# Reading a nanobody interface on a Pseudomonas response regulator

The surface this nanobody covers is a strand and a neighbouring helix of a Pseudomonas response regulator. It offers threonines, exposed backbone groups and a nonpolar patch of leucine, alanine and phenylalanine, with charged side chains nearby.

The target, possibly one domain of the protein: MTEHKVAILLIEDDIATQILVRDVLECSGYTCTTVGSAEAGMRLLEAFKPALILLDINLPGMDGVTAARQLKSAPQTRSIKLIGMSAHALINEISQIETADFDDFITKPFSYKALLQVVEAQLAKS

The starting nanobody: EVQLVESGGGVVQPGGSLRLSCVASRIIDDNWYMAWYRQTPGNQRDWLATILSDSVIQYADSVKGRFTVSRDNAKNTVYLQMNSLRPEDTALYYCRDIVRDYWGQGTLVTVSS

Co-folded model of the target and the binder:
């Protein structure tokens, strides 16, 4: 069988979350590349085009809201589906304009099923 | 600190092949994401290929089907196999550690008859 796995980029500083998300996604037939900062993610996106980005809003350095705005304003990345990962309370505090840069959100903590449902839904909207 | 050293460049006839190597001088951590670029004088570096894992590899359209990137983690080495070389492939070839933004010194490839 030829495998053309859909490539997902995870921008997340917490190593345990990186391991969890990668395991869930790879067991479901995706590839999951991880970086620990928005800055590293931006450098990677210069040389790599994933089908979807999972972006933690609460990052050291450049935060996820700022990163999302930059990704959606650049022609080479604006078409990539962008799912925010955030605590429920933080999502409620983010302005409607700032949330408009994201295609969807997943609330931490999340179940394996919830993660896959959001990812699969966004990839289906292409 | 990591140093990257490219090697394997040389002079080759059109239609020929070369294999470039990029050796990292120190231990590579979990985020060993590598790319190959090339540059002609007076121009910006052109991206050619990226390897994030054995299963996540992307190529520029200009080299797809002719170039293959691979890596050997035990040797801290990334390879670029270049086949069906053309005169327009003549350039200085660089590897890059993308996340840390380290570059090698480059290795020269000349394709001429």
């Amino acid at each position: 069988m030829t495998e053309h796995k859909v490539a997902i980029l995870l921008i997340e500083d917490d190593i345990a979350t990186q391991i969890l998300v990668r395991d869930v996604l790879e067991c479901s037939g995706y590839t999951c590349t991880t970086v620990g900062s928005a800055e590293a993610g931006m450098r990677l996106l210069e040389a790599f085009k994933p089908a979807l980005i999972l972006l933690d809003i609460n990052l050291p350095g450049m935060d996820g809201v700022t990163a999302a705005r930059q990704l959606k304003s650049a022609p080479q990345t604006r078409s990539i589906k962008l799912i925010g990962m955030s605590a429920h309370a933080l999502i409620n505090e983010i302005s409607q304009i700032e949330t408009a840069d994201f295609d969807d959100f997943i609330t931490k903590p999340f179940s394996y099923k919830a993660l896959l449902q959001v990812v699969e839904a966004q990839l289906a909207k292409s | 600190e990591v140093q990257l050293v490219e090697s394997g460049g040389g002079v080759v006839q059109p239609g020929g092949s070369l294999r470039l190597s990029c050796v990292a001088s120190r231990i590579i951590d979990d985020n060993w994401y590598m790319a190959w670029y090339r540059q002609t004088p007076g121009n910006q570096r052109d991206w050619l290929a990226t390897i994030l894992s054995d299963s996540v590899i992307q190529y520029a359209d200009s080299v797809k089907g002719r170039f293959t990137v691979s890596r050997d983690n035990a040797k801290n080495t990334v390879y670029l196999q270049m086949n069906s070389l053309r005169p327009e492939d003549t350039a200085l070839y660089y590897c890059r550690d993308i996340v840390r933004d380290y570059w090698g010194q480059g290795t020269l490839v000349t394709v001429s008859s």

All structures and binding changes here are computed, not measured. Numbering runs sequentially along each chain rather than by an antibody scheme. Each step makes swaps in the template, meaning the best design so far, and CDR1, CDR2 and CDR3 are the nanobody's binding loops.

## Step 1: p.Val56Asp + p.Ile98Ser

Is p.Val56Asp + p.Ile98Ser a favourable change for binding?

Prediction: No, unfavourable, so the template stays.

In CDR2, Val56 rests against the target's Thr31 and Phe48, while Ile98 in CDR3 lies on target Arg43 and Leu44. The variant cannot be placed reliably. Making both side chains polar probably sacrifices nonpolar packing.

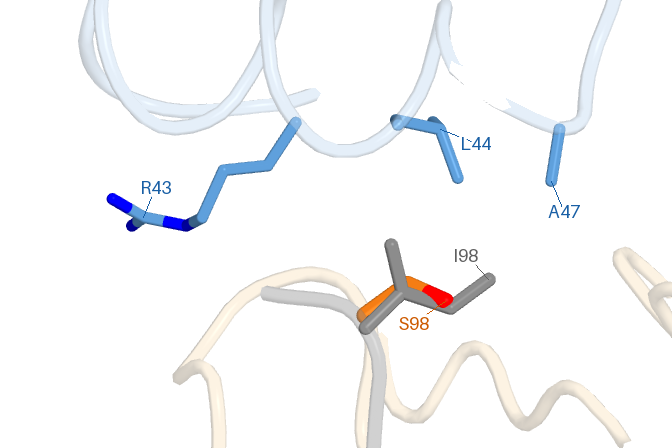
The p.Ile98Ser swap, with the old side chain gray, the new one orange and target Arg43, Leu44 and Ala47 blue. These views use one predicted model apiece and draw its polar contacts as dashes; only those that persist from model to model count as bonds in the text.

## Step 2: p.Asn31Gln + p.Val99Ile

Would you expect p.Asn31Gln + p.Val99Ile to keep, gain or lose binding?

Prediction: Likely to gain binding. Both swaps enter the template.

Asn31 in CDR1 only grazes target Thr34, whereas the longer Gln31 hydrogen-bonds to its side chain and backbone. In CDR3, Ile99 keeps valine's backbone hydrogen bond to target Arg43 and also reaches target Ala40. An extra carbon may help at either site.

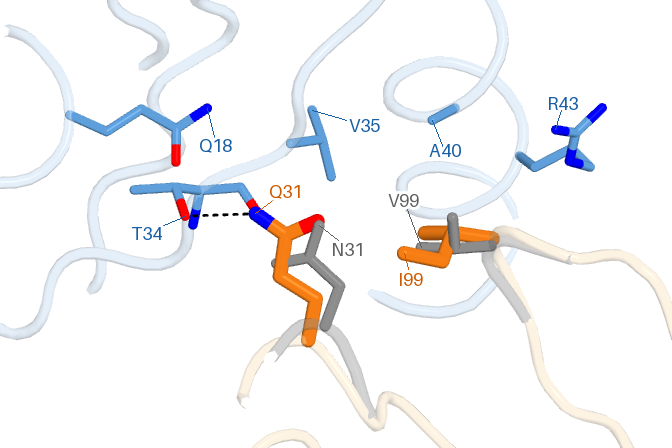
The p.Asn31Gln and p.Val99Ile swaps beside target Gln18, Thr34, Ala40 and Arg43.

## Step 3: p.Thr50Asn + p.Leu52Asn

Should p.Thr50Asn + p.Leu52Asn go into affinity maturation?

Prediction: No; it seems to undermine binding severely.

In CDR2, Thr50 touches target Ala47 and hydrogen-bonds to its backbone, while Leu52 nestles among target Thr33, Leu44 and Phe48. No dependable complex emerges with the asparagines, whose polar amides plausibly suit this greasy patch poorly.

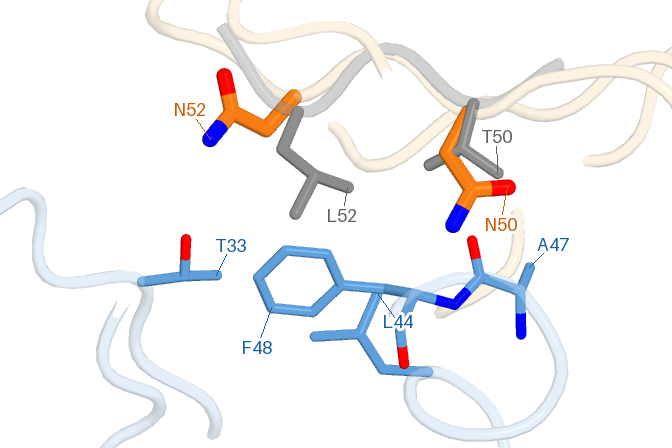
The p.Thr50Asn + p.Leu52Asn variant laid onto the template's pose, with target Thr33, Leu44, Ala47 and Phe48.

## Step 4: p.Gln31Leu + p.Ile99Ala

In which direction does p.Gln31Leu + p.Ile99Ala move binding?

Prediction: Sharply downward.

Leucine cannot make the hydrogen bonds that binder Gln31 offers target Thr34, and alanine has less reach than binder Ile99 toward target Ala40. These are inferred losses, since the variant's placement is uncertain.

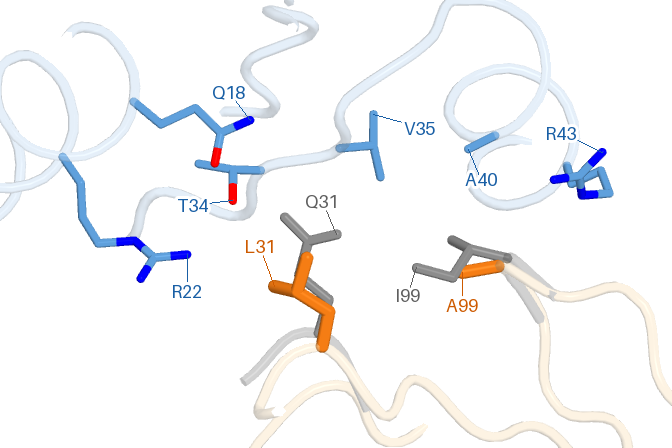
The p.Gln31Leu and p.Ile99Ala swaps near target Gln18, Thr34, Ala40 and Arg43.

## Step 5: p.Ser53Asn + p.Ser55Arg

Could you say whether p.Ser53Asn + p.Ser55Arg is favourable?

Prediction: Yes, strongly favourable. The template takes both swaps.

CDR2 position 53 makes no lasting contact before or after. Binder Ser55 brushes target Glu3 and Thr31, whereas Arg55 sits near target Lys5. Two positive charges would ordinarily repel, so the contacts do not explain this gain.

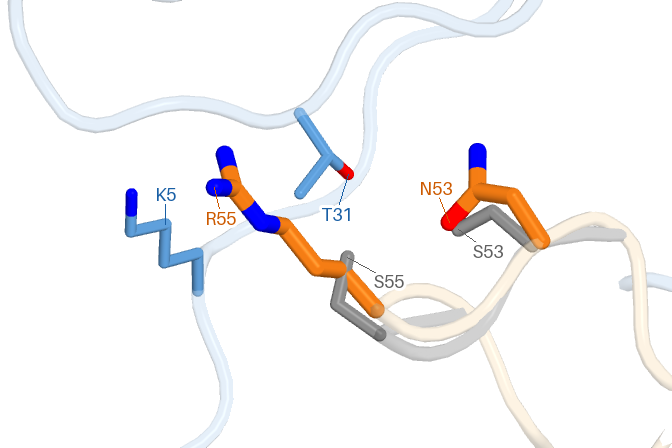
The p.Ser53Asn and p.Ser55Arg swaps with target Lys5 and Thr31.

## Step 6: p.Gln31Ser + p.Ile98Tyr

Is p.Gln31Ser + p.Ile98Tyr expected to keep, gain or lose binding?

Prediction: Likely to lose a great deal.

The template's Gln31 now hydrogen-bonds to target Gln18 as well as Thr34, a span serine may be too short to bridge. Tyrosine may crowd the place where binder Ile98 meets target Arg43 and Leu44. Without a trustworthy structure, neither idea can be checked.

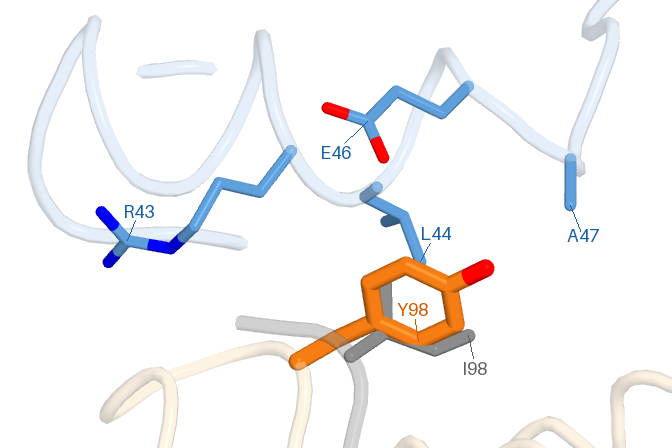
The p.Ile98Tyr swap beside target Arg43, Leu44, Glu46 and Ala47.

## Step 7: p.Arg55Gln + p.Gln58Tyr

Does p.Arg55Gln + p.Gln58Tyr belong in a maturation round?

Prediction: No; it appears to weaken binding greatly.

Gln58 in CDR2 leans on target Phe48 and hydrogen-bonds to the backbone of target Lys49, a geometry that a rigid ring may not reproduce. The binder also gives up Arg55's charge near target Lys5. The complex is poorly defined, and either swap could be responsible.

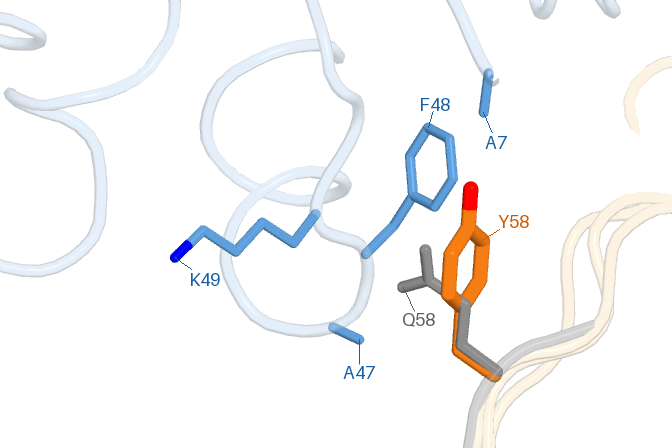
The p.Gln58Tyr swap overlaid on the template's pose, with target Ala47, Phe48 and Lys49.

## Step 8: p.Gln31Asn + p.Ile99Val

Which way does binding shift with p.Gln31Asn + p.Ile99Val?

Prediction: Downward; binding deteriorates.

This reverses step 2. Binder Asn31 loses the hydrogen bonds to target Gln18 and Thr34, merely skimming Arg22 and Thr34. Binder Val99 keeps its backbone bond to target Arg43 but no longer covers Ala40 and Leu44. A new backbone bond from binder Ile98 to that arginine apparently cannot compensate.

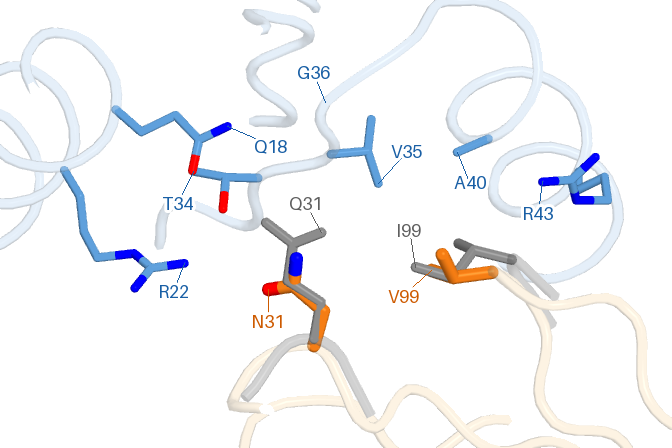
The p.Gln31Asn and p.Ile99Val swaps with target Gln18, Arg22, Thr34, Ala40 and Arg43.

## Step 9: p.Ile98Leu + p.Asp101Ile

Would you call p.Ile98Leu + p.Asp101Ile favourable?

Prediction: No, highly unfavourable.

Binder Ile98 lies on target Arg43 and Leu44, while Leu98 shifts to Leu44 and Ala47. In CDR3, Ile101 touches target Arg43 as aspartate does. Elsewhere, binder Ile99 loses its packing on target Ala40 and Leu44, and binder Arg96 its salt bridge to target Glu46. The pair seems to disturb the wider loop.

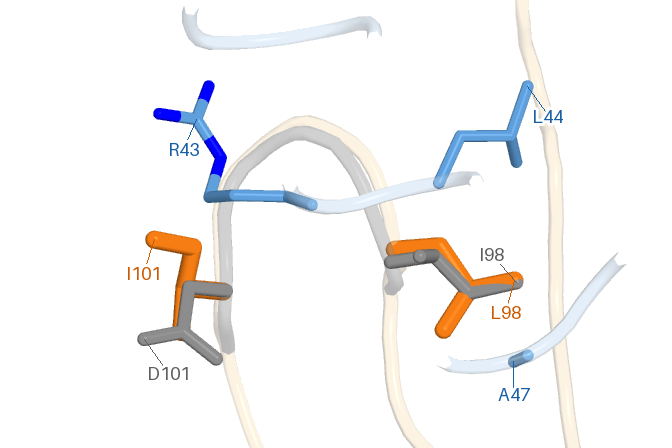
The p.Ile98Leu and p.Asp101Ile swaps beside target Arg43, Leu44 and Ala47.

## Step 10: p.Tyr33Trp + p.Thr50Arg

Does p.Tyr33Trp + p.Thr50Arg keep, gain or lose binding?

Prediction: Likely to lose binding heavily.

Tyr33 in CDR1 spans target Thr33 and Leu44 and hydrogen-bonds to the backbone of Thr34. Binder Thr50 fits against target Ala47. Both replacements are bulkier, so crowding is a reasonable guess, though no convincing arrangement is found for the variant.

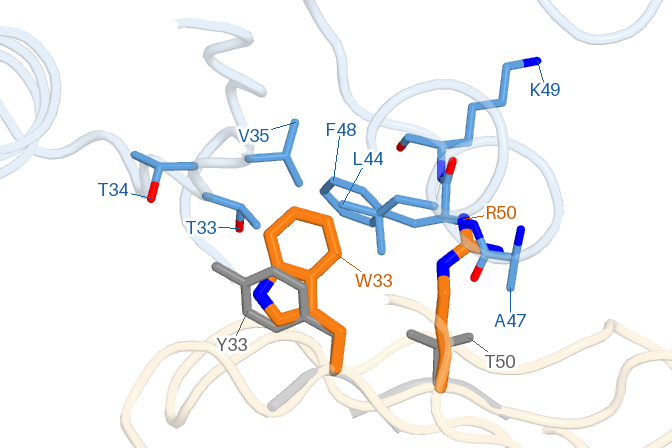
The p.Tyr33Trp + p.Thr50Arg variant laid onto the template's pose, with target Thr33, Thr34, Leu44 and Ala47.

## Step 11: p.Ala35Gly + p.Thr50Ser

Should maturation include p.Ala35Gly + p.Thr50Ser?

Prediction: No; binding seems to suffer badly.

Each swap removes a methyl group near target Ala47, which CDR1's Ala35 touches lightly and binder Thr50 both contacts and hydrogen-bonds. Serine retains a hydroxyl, yet the variant has no clear docking position. Looser packing or glycine's flexibility could be the cause.

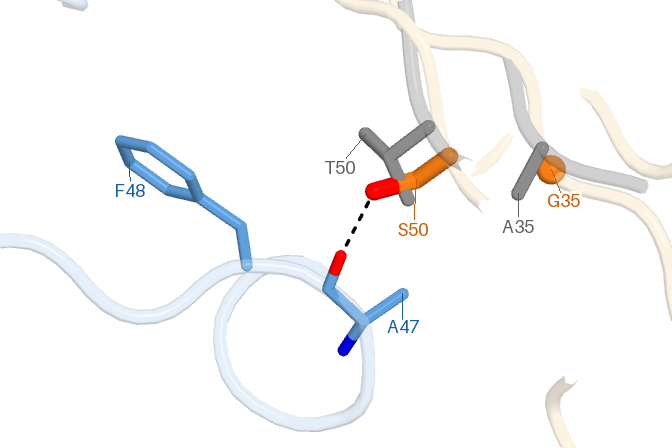
The p.Ala35Gly and p.Thr50Ser swaps near target Ala47 and Phe48.

## Step 12: p.Gln58Asp + p.Ile99Asp

What direction does binding take with p.Gln58Asp + p.Ile99Asp?

Prediction: Steeply downward.

Aspartate is shorter than binder Gln58 and lacks its side-chain hydrogen-bond donor, which may cost the contacts with target Phe48 and Lys49. In place of binder Ile99, it would bring a charge to the target's nonpolar Ala40 and Leu44. The new contacts themselves remain unresolved.

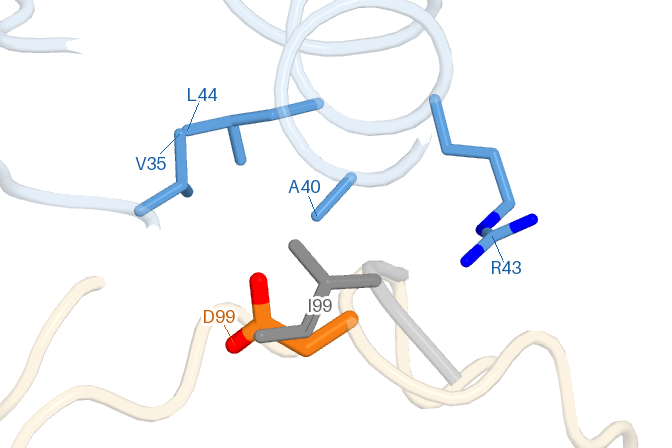
The p.Ile99Asp swap overlaid on the template's pose, with target Ala40, Arg43 and Leu44.

## Step 13: p.Arg55Asp + p.Ile99Val

Is p.Arg55Asp + p.Ile99Val favourable for binding?

Prediction: No, unfavourable.

Binder Asp55 ends the like-charge pairing with target Lys5 and touches target Thr2. Binder Val99 again keeps its bond to target Arg43 but lets go of Ala40 and Leu44, a plausible cost shared with step 8. Elsewhere, binder Tyr33 gains contact with target Val35, while target Arg43 acquires a backbone bond from binder Ile98 and a like-charged neighbour in binder Arg96.

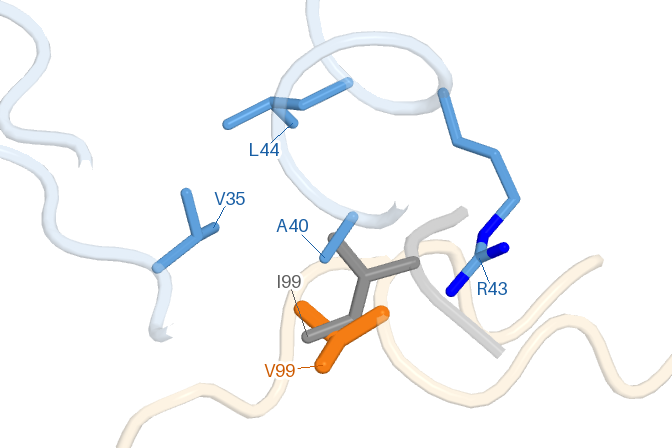
The p.Ile99Val swap beside target Val35, Ala40, Arg43 and Leu44.

## Step 14: p.Ile99Ser + p.Asp101Val

Is binding kept, gained or lost with p.Ile99Ser + p.Asp101Val?

Prediction: A large loss is likely.

Serine offers little to replace binder Ile99's packing on target Ala40 and Leu44. Valine removes binder Asp101's negative charge beside the target's positive Arg43. Either may matter, but the modelled complex is too uncertain to tell.

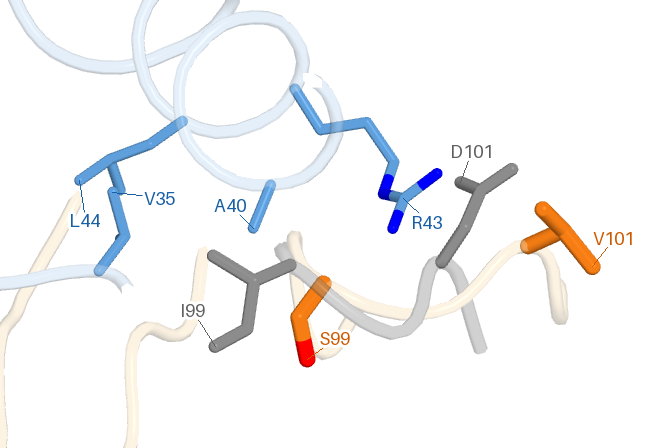
The p.Ile99Ser + p.Asp101Val variant laid onto the template's pose, with target Ala40, Arg43 and Leu44.

## Step 15: p.Thr50Ser + p.Arg100Asn

Should p.Thr50Ser + p.Arg100Asn go forward for maturation?

Prediction: No; it seems to undermine binding greatly.

Binder Ser50 keeps the hydrogen bond to target Ala47 but loses threonine's packing. In CDR3, Asn100 drops arginine's faint contact with target Arg43. Binder Gln31 also loses target Gln18, and binder Ile99 loses target Leu44. These losses apparently outweigh a new salt bridge from binder Arg55 to target Glu26.

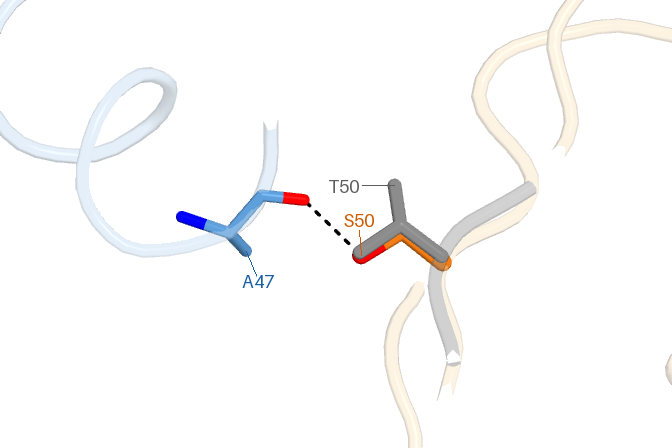
The p.Thr50Ser swap next to target Ala47.

## Step 16: p.Ile28Leu + p.Arg96Thr

Which way does p.Ile28Leu + p.Arg96Thr move binding?

Prediction: Sharply upward. Both swaps join the template.

CDR1 position 28 has no persistent target contact with either residue. In CDR3, Thr96 gives up arginine's salt bridge to target Glu46, while binder Arg55 gains one to target Glu26. Removing a bulky charge may let the nanobody settle better, but the contacts alone do not explain the gain, since the same new bridge appears in step 15.

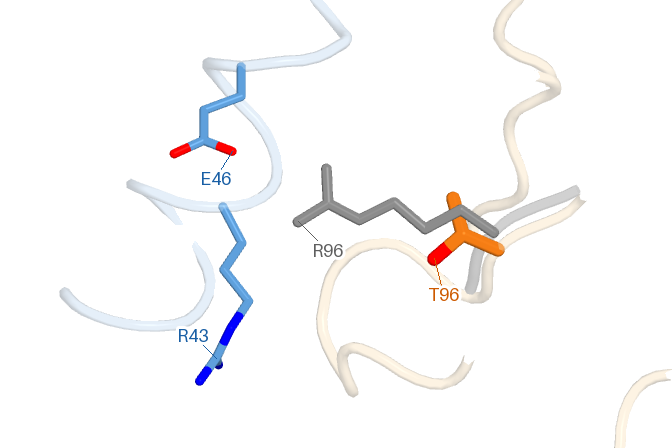
The p.Arg96Thr swap with target Arg43 and Glu46.

## Step 17: p.Gln31Asp + p.Arg55Asp

Could you say whether p.Gln31Asp + p.Arg55Asp favours binding?

Prediction: No, it is unfavourable.

Binder Asp31 trades hydrogen bonds with target Gln18 and Thr34 for a salt bridge to target Arg22. Binder Asp55 loses the bridge to target Glu26 and finds no steady partner, while binder Ile99 slips off target Leu44. The new charge pair seems insufficient repayment.

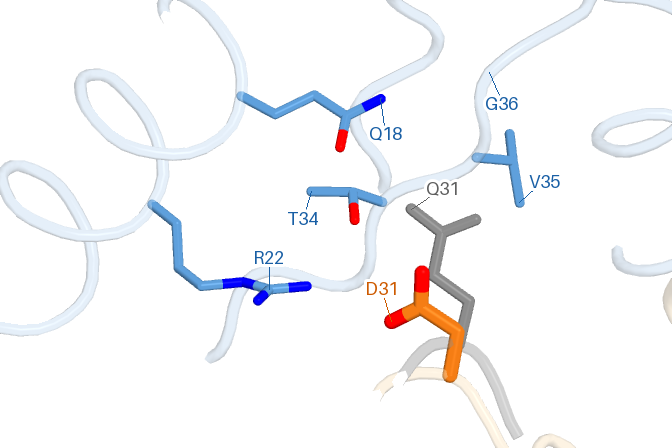
The p.Gln31Asp swap beside target Gln18, Arg22 and Thr34.

## What this target wants from a binder

The best design is the template from step 16, predicted to bind far better than the start and modelled with a confident interface. It carries p.Ile28Leu + p.Asn31Gln + p.Ser53Asn + p.Ser55Arg + p.Arg96Thr + p.Val99Ile.

Its sequence: EVQLVESGGGVVQPGGSLRLSCVASRILDDQWYMAWYRQTPGNQRDWLATILNDRVIQYADSVKGRFTVSRDNAKNTVYLQMNSLRPEDTALYYCTDIIRDYWGQGTLVTVSS

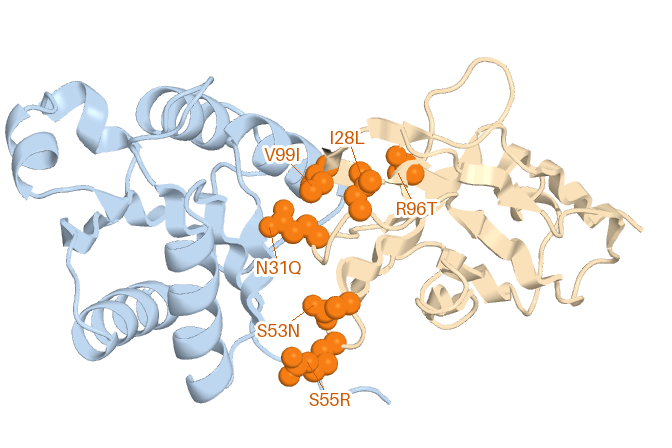
The final complex, with the target pale blue, the binder pale orange and side chains that differ from the start as orange spheres.

Every swap is tested in a pair, so preferences at single positions are inferences. At the centre, the predictions favour nonpolar packing: binder Tyr33 on target Thr33 and Leu44, binder Leu52 and Val56 around target Phe48, and isoleucines at binder positions 98 and 99 along the target helix from Ala40 to Ala47.

Around this, they favour neutral hydrogen-bonding side chains of suitable length. Binder Gln31 reaches target Gln18 and Thr34, binder Thr50 and framework Trp47 hold the backbone of target Ala47, and binder Gln58 holds that of target Lys49. The favoured charges are binder Arg55 near target Glu26 and binder Asp101 near target Arg43. The binder's Leu28, Asn53 and Thr96 accompany large predicted gains without steady contacts of their own.

The predictions argue against making the packing residues small or polar, shortening binder position 31 or 99, and resizing position 50. They also discourage judging a swap by a salt bridge alone, since a design can gain one and fare worse, or give one up and fare better.